# Minibinder variants against a Streptomyces PTS sugar transporter

Target, a PTS sugar transporter from Streptomyces (possibly a single domain of it): MPDPEENAPDIDGIIKGLGGPENVQDSSTHNHDLLVVVRDVSLVDEGALKAAGAAKVSRHSETSSFKIAIGPDVDAVVWAIES

Starting binder: SVSLADALREFDRFSAEILRDLRARLEALGIPDVDGAIAQFRAFLERQRKRLTENFPSDEDDYRERMQHLKDKVRRQSDPFIRPLAAAAAAAAQ

Computed backbone of the complex, before any changes:
């Protein structure tokens, strides 16, 4: 049962689903989407990302770039990845 | 074109300006540990600086787009960094 306060993303879960902070080459935002470039695509667990609060996970073709729909708290995710 | 060395120098100048502005804003808000807050944001800036060299060919002769991307990221993150500190300071003043 979700806690009402869990409308916000599980930031640690997002980072783990990306394969950990060391797997993230770059992270940034566009609107409410997290934009990431990863080192090893095989470490990205899209199911884990969705379980952590990502509404949608899109991979750009066959690249290492992902767009992850997060919502208004997306800047906090970038901060957590990059600090 | 912008070389890696030029991009690093420009990013360092940008970072110094960002930190000066951040310090002035934190002091104006009465944040109790300005030095600690600045140290946290400086660490974030150093990670962005590392991005200019990470996994890009050293023979690339135009780093301007990458540098601008990192500057925009830094500008976007300044307000979210300050906001909780300002809220805590206002609450303590109540």
């Amino acid at each position: 049962m979700p806690d009402p306060e869990e409308n916000a993303p599980d930031i640690d879960g997002i980072i783990k689903g990306l394969g950990g902070p060391e797997n993230v080459q770059d992270s940034s935002t566009h609107n409410h989407d997290l934009l990431v470039v990863v080192r090893d695509v095989s470490l990205v667990d899209e199911g884990a990302l969705k379980a952590a609060g990502a509404a949608k996970v899109s991979r750009h073709s066959e690249t290492s770039s992902f767009k992850i729909a997060i919502g208004p708290d997306v800047d906090a995710v970038v901060w957590a990845i990059e600090s | 074109s912008v070389s890696l060395a030029d991009a690093l120098r420009e990013f360092d100048r940008f970072s110094a300006e960002i930190l000066r502005d951040l310090r002035a804003r934190l002091e104006a808000l009465g944040i109790p540990d300005v030095d600690g807050a600045i140290a946290q944001f400086r660490a974030f800036l150093e990670r962005q600086r590392k991005r200019l060299t990470e996994n890009f060919p050293s023979d690339e002769d135009d780093y301007r787009e990458r540098m601008q991307h990192l500057k925009d990221k830094v500008r976007r993150q300044s307000d979210p960094f300050i906001r909780p500190l300002a809220a805590a300071a206002a609450a303590a003043a109540q």

All structures and effects described here come from prediction, not measurement, and real binding may differ.

## F41Y, K73R and P80A

With F41Y, K73R and P80A together, the binder ranks far lower than the starting design, which remains the baseline. Originally, binder F41 rests against target W79, and binder P80 against target D75. Binder K73 forms salt bridges with target D26 and E82, hydrogen-bonds to the S27 backbone and touches S28.

The variant has no reliable placement on the target. Arginine keeps the charge at 73 but changes its geometry, tyrosine adds a hydroxyl and alanine offers less surface. Any of these could be responsible.

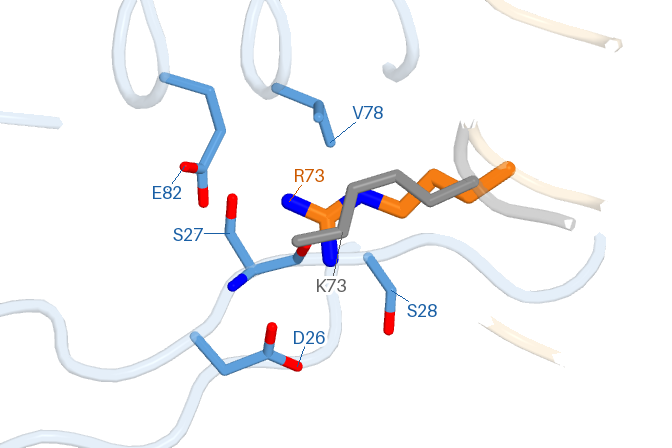
Binder K73R overlaid on the earlier pose near target D26, S27, S28 and E82, with the old side chain gray, the new one orange and target residues blue. Only one of the repeated predictions is pictured each time, with dashes for its possible hydrogen bonds; a bond that most other predictions lack is treated as absent in the text.

## F44D, R47K and R51K

The predicted effect of F44D, R47K and R51K is strongly negative, and the baseline stands. In its second helix, F44 lies against target W79 and E82. Binder R47 and R51 both pair with the charge of E82, and R51 also hydrogen-bonds to the target's Q25 backbone.

No dependable complex emerges. Swapping an aromatic ring for a carboxylate beside acidic E82 is a plausible cause, but the lysines may contribute too.

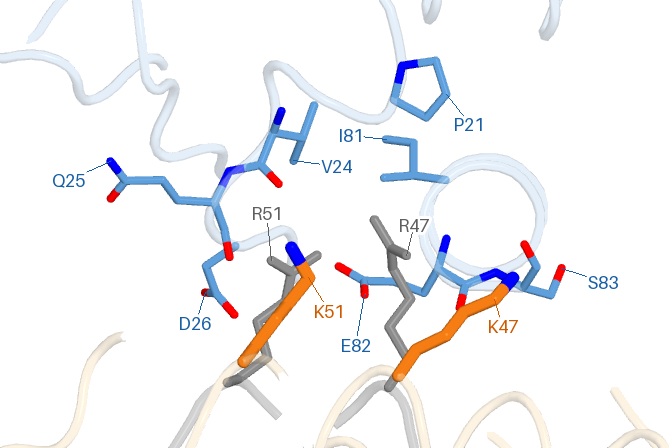
Binder R51K and R47K overlaid on the earlier pose near target Q25, D26, I81 and E82.

## Q77R

Q77R makes the modelled interface deteriorate sharply and is dropped. Q77, in the binder's third helix, hydrogen-bonds to the backbone of target D75 and packs against V78. With arginine, the binder's position becomes uncertain. A long, charged side chain may be hard to accommodate against valine, even with acidic residues nearby.

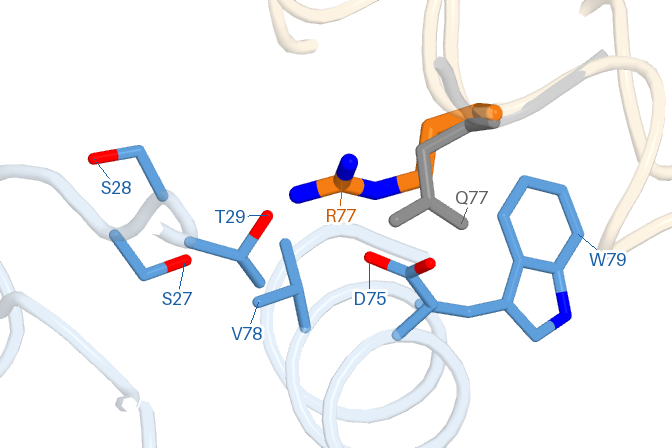
Binder Q77R with target T29, D75, V78 and W79.

## R76L

The R76L variant ranks far below the baseline and is set aside. Binder R76 hydrogen-bonds to target T29 and the N31 backbone, and lies along D75 while forming a salt bridge with it. Leucine's side chain can supply neither the hydrogen bonds nor the charge. Losing this polar network probably explains why the prediction finds no convincing arrangement.

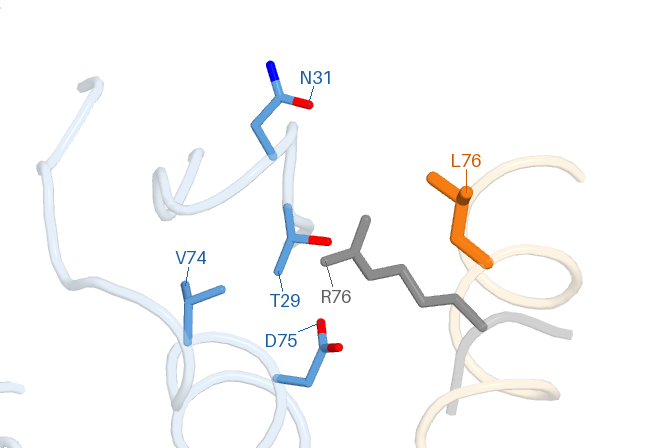
Binder R76L with target T29, N31, V74 and D75.

## Q77K

Q77K is predicted to destabilize the complex severely, so glutamine stays. As with arginine, the binder cannot be docked with any certainty. The shared result suggests that the site beside target V78 and the D75 backbone tolerates positive charge poorly, since it would be partly shielded from water there.

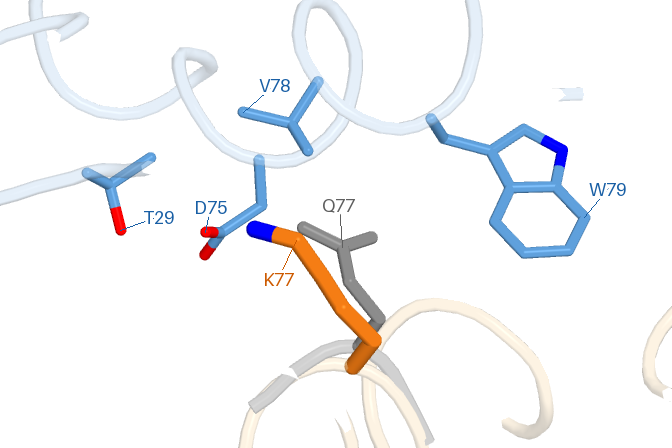
Binder Q77K overlaid on the earlier pose near target T29, D75, V78 and W79.

## P80F

With P80F, the modelled interface improves, and this variant becomes the baseline. Proline at this position in the binder's third helix touches only target D75, whereas phenylalanine also reaches A76 and W79. Broader coverage of the target helix is the likely benefit, and removing a proline may also make the binder helix more regular.

The gain comes despite the loss of binder H69's hydrogen bond to target D26 and binder K73's contact with target S28.

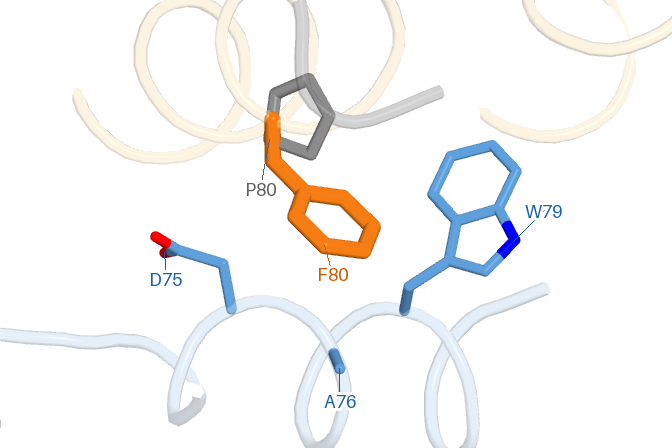
Binder P80F with target D75, A76 and W79.

## R47Q

The R47Q variant is predicted to bind more tightly and takes over as the baseline. By this stage, binder R47 touches target E82 and hydrogen-bonds to its backbone, but no longer forms the salt bridge. Glutamine rests against target S83 instead.

Elsewhere, binder Q48 gains a hydrogen bond to the E82 backbone, H69 recovers its bond to target D26, and Q77 packs against target W79. The benefit may come from these surrounding adjustments.

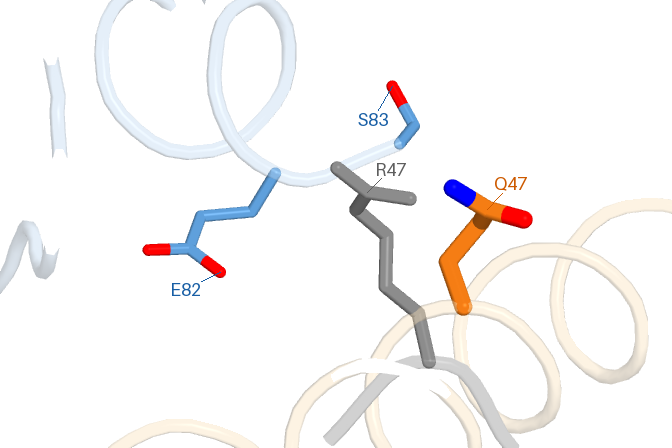
Binder R47Q with target E82 and S83.

## Q47K

Q47K leaves the ranking essentially unchanged, so the baseline keeps glutamine. Lysine trades the contact with target S83 for packing against E82 and a hydrogen bond to the I81 backbone. Binder R51 gains a bond to the target's Q25 backbone and a salt bridge with D26.

Meanwhile, binder Q48, H69 and Q77 lose hydrogen bonds to the target's E82 backbone, D26 and W79 backbone, respectively. Gains and losses appear to cancel.

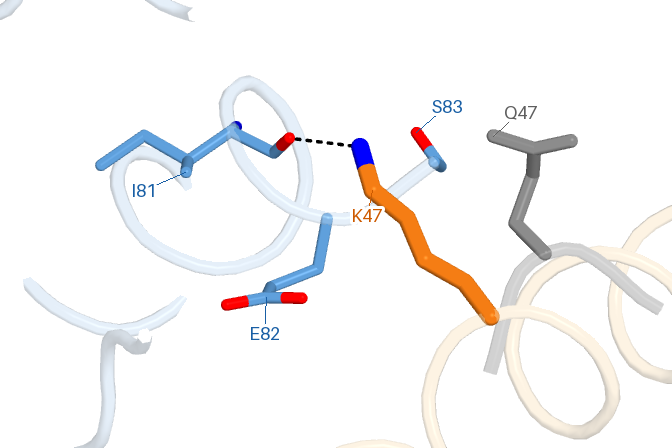
Binder Q47K with target I81, E82 and S83.

## F80K

A large negative effect is predicted for F80K, which is not retained. The binder loses the ring that covers target D75, A76 and W79, and no longer settles into a credible pose. Lysine could in principle pair with D75, but this patch seems to reward a broad nonpolar surface more than a complementary charge.

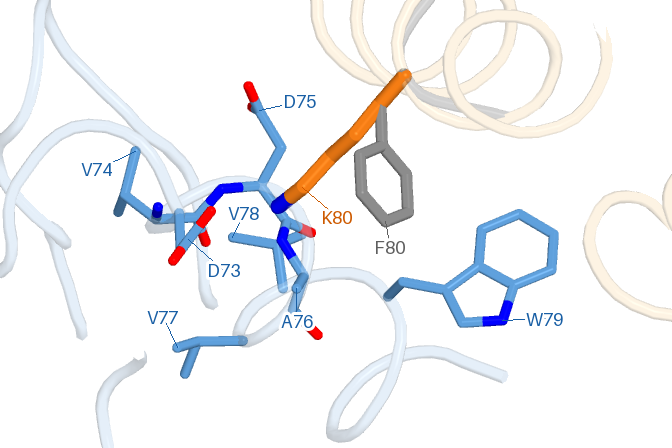
Binder F80K overlaid on the earlier pose near target D75, A76 and W79.

## F81H

The F81H variant is predicted to bind much more weakly, and the baseline is kept. Binder F81 packs against target W79, which the smaller, more polar histidine only grazes.

Binder R51 gains a salt bridge with target D26, but Q48 and H69 lose their bonds to the target's E82 backbone and D26, and R76 stops packing against target T29. Looser coverage of the tryptophan may unsettle the wider interface in this design.

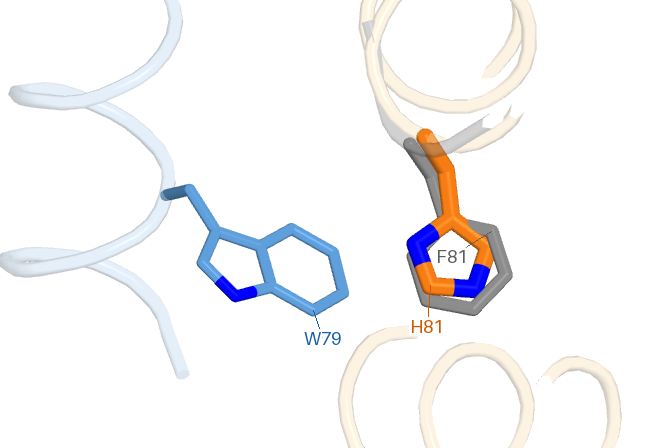
Binder F81H with target W79.

## Q47K, Q77M and P84K

Together, Q47K, Q77M and P84K are predicted to stabilize the complex, and all three enter the baseline. Binder M77 gives up glutamine's hydrogen bonds to the target's D75 and W79 backbones and packs against D75 and V78. Binder K84 lies against target W79, whereas proline has no lasting contact.

Binder K47 again leaves target S83 for E82 and the I81 backbone, with the earlier shifts at binder R51, Q48 and H69 recurring. Since Q47K alone is neutral, the gain probably involves the other replacements, though their shares cannot be separated. Methionine's flexible, uncharged chain plausibly suits V78 where arginine and lysine do not.

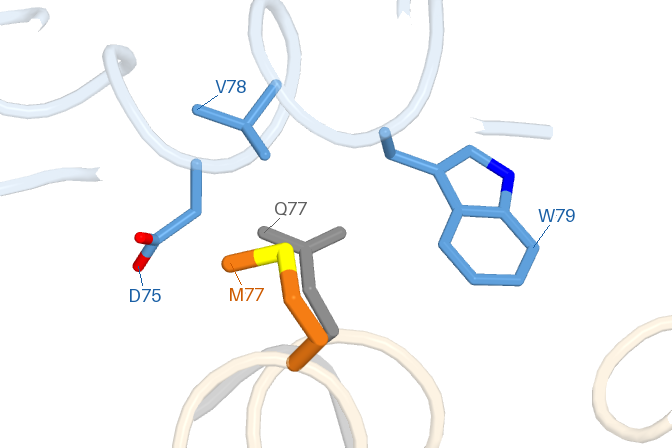
Binder Q77M with target D75, V78 and W79.

## Q40E, K50R and F81H

Combining Q40E, K50R and F81H has no appreciable predicted effect, and none is adopted. Binder position 40 only brushes target W79 before and after, and position 50 makes no persistent contact. Binder R51 loses its salt bridge with target D26, packs against E82 and approaches the like-charged target R39.

This time, binder H81 does pack against W79, so histidine's cost depends on context. Binder K84 may now help cover the tryptophan, but no variant tests this directly.

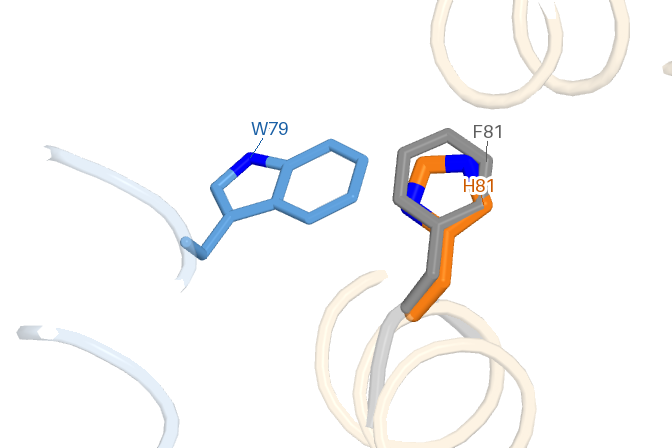
Binder F81H with target W79.

## V34I

V34I ranks about level with the baseline, which keeps valine. Neither side chain at this position in the binder's second helix holds a contact with the target, consistent with the extra carbon making little difference.

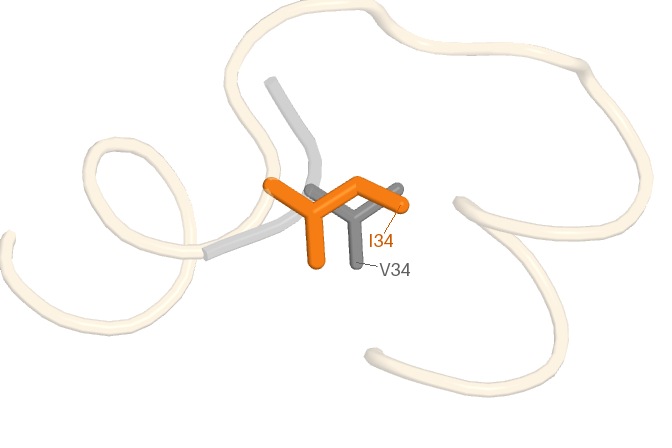
Binder V34I, with no target residue near enough to show.

## K47E, R51A and N55S

Under K47E, R51A and N55S, the modelled interface deteriorates greatly, and the variant is discarded. The binder adopts a different pose in which none of these positions keeps a steady contact.

Binder K47's interactions with target I81 and E82 disappear, as do binder R51's salt bridges with target D26 and E82 and its bond to the Q25 backbone. N55, in a binder loop, only skims target Q25 to begin with. Removing positive charge and adding negative charge opposite an acidic patch is the likeliest cause, although no replacement is isolated.

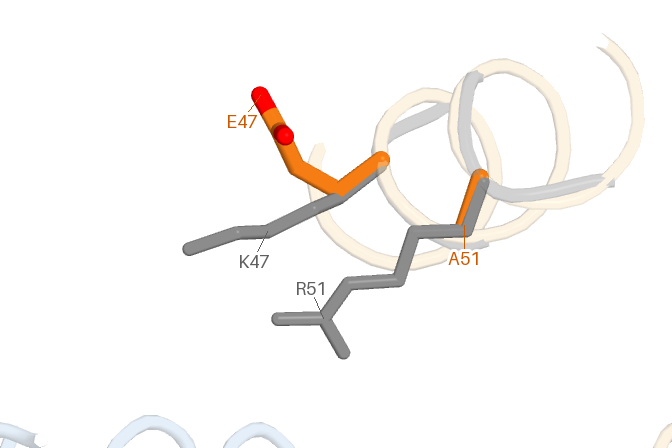
Binder R51A and K47E, with the old binder overlaid on the new pose and no target residue near enough to show.

## Q40E

On its own, Q40E makes no clear difference to the ranking and is not carried forward. Binder E40 packs against target W79, which glutamine hardly reaches. Binder R51, however, loses its salt bridge with target D26 and moves close to the positive target R39, perhaps offsetting the added packing.

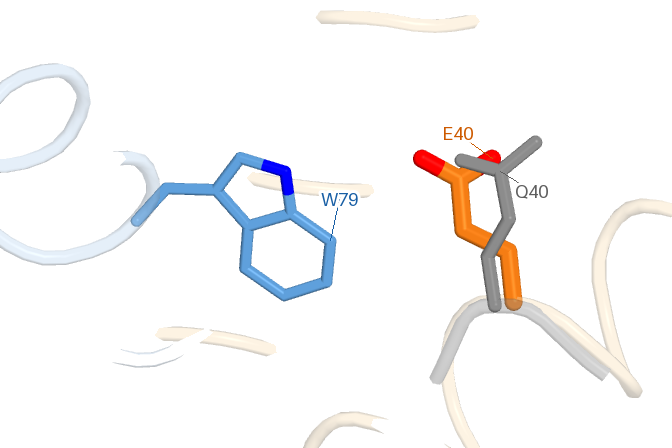
Binder Q40E with target W79.

## Q68R

The predicted effect of Q68R is neutral, leaving the baseline as it is. Neither glutamine nor arginine at this spot in the binder's third helix engages the target consistently, so the added charge seems to find no partner.

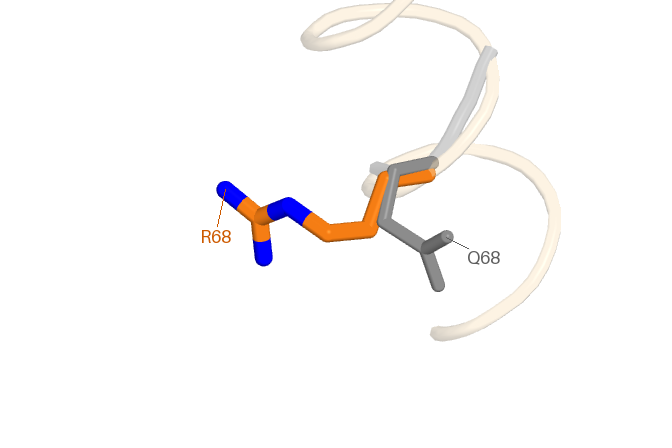
Binder Q68R, with no target residue near enough to show.

## Final design

The best design carries R47K, Q77M, P80F and P84K. It ranks far higher than the start, and its interface is predicted with confidence.

Final binder: SVSLADALREFDRFSAEILRDLRARLEALGIPDVDGAIAQFRAFLEKQRKRLTENFPSDEDDYRERMQHLKDKVRRMSDFFIRKLAAAAAAAAQ

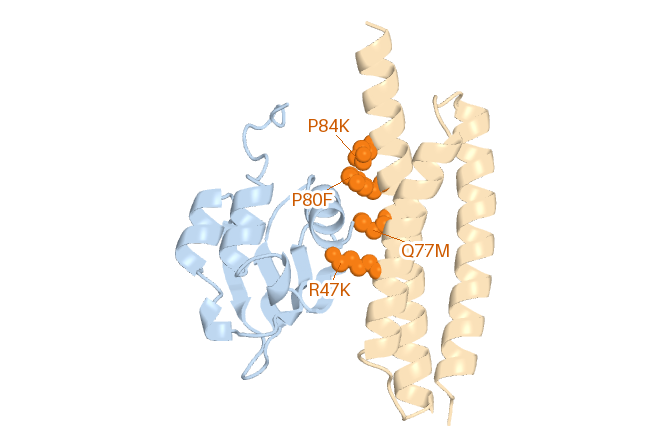
The whole final complex, with the target pale blue, the binder pale orange and side chains that differ from the start as orange spheres.

## What the target wants from a binder

The predictions favor nonpolar coverage of the target helix around W79. Binder F41, F44, F80, F81 and the chain of K84 surround this tryptophan, while M77 lies against target D75 and V78. Position 80 does best with a large aromatic ring, and 77 with an uncharged side chain. Phenylalanine is the safer choice at 81, where histidine is tolerated in only one setting.

Around that patch, the predictions favor positive side chains that can also donate hydrogen bonds. Binder R51 and K73 pair with target D26 and E82, and binder Q48 hydrogen-bonds to E82. Binder R76 and R83 pair with target D75, with R76 also bonding to T29 and N31. Binder position 47 accepts glutamine or lysine, while the replacements tried at 34, 40 and 68 change little.

The predictions argue against positive charge at binder 77, lysine at 80 and leucine in place of R76. Acidic residues at 44 or 47, facing target E82, and removal of R51 also look risky, though that evidence comes only from combined replacements.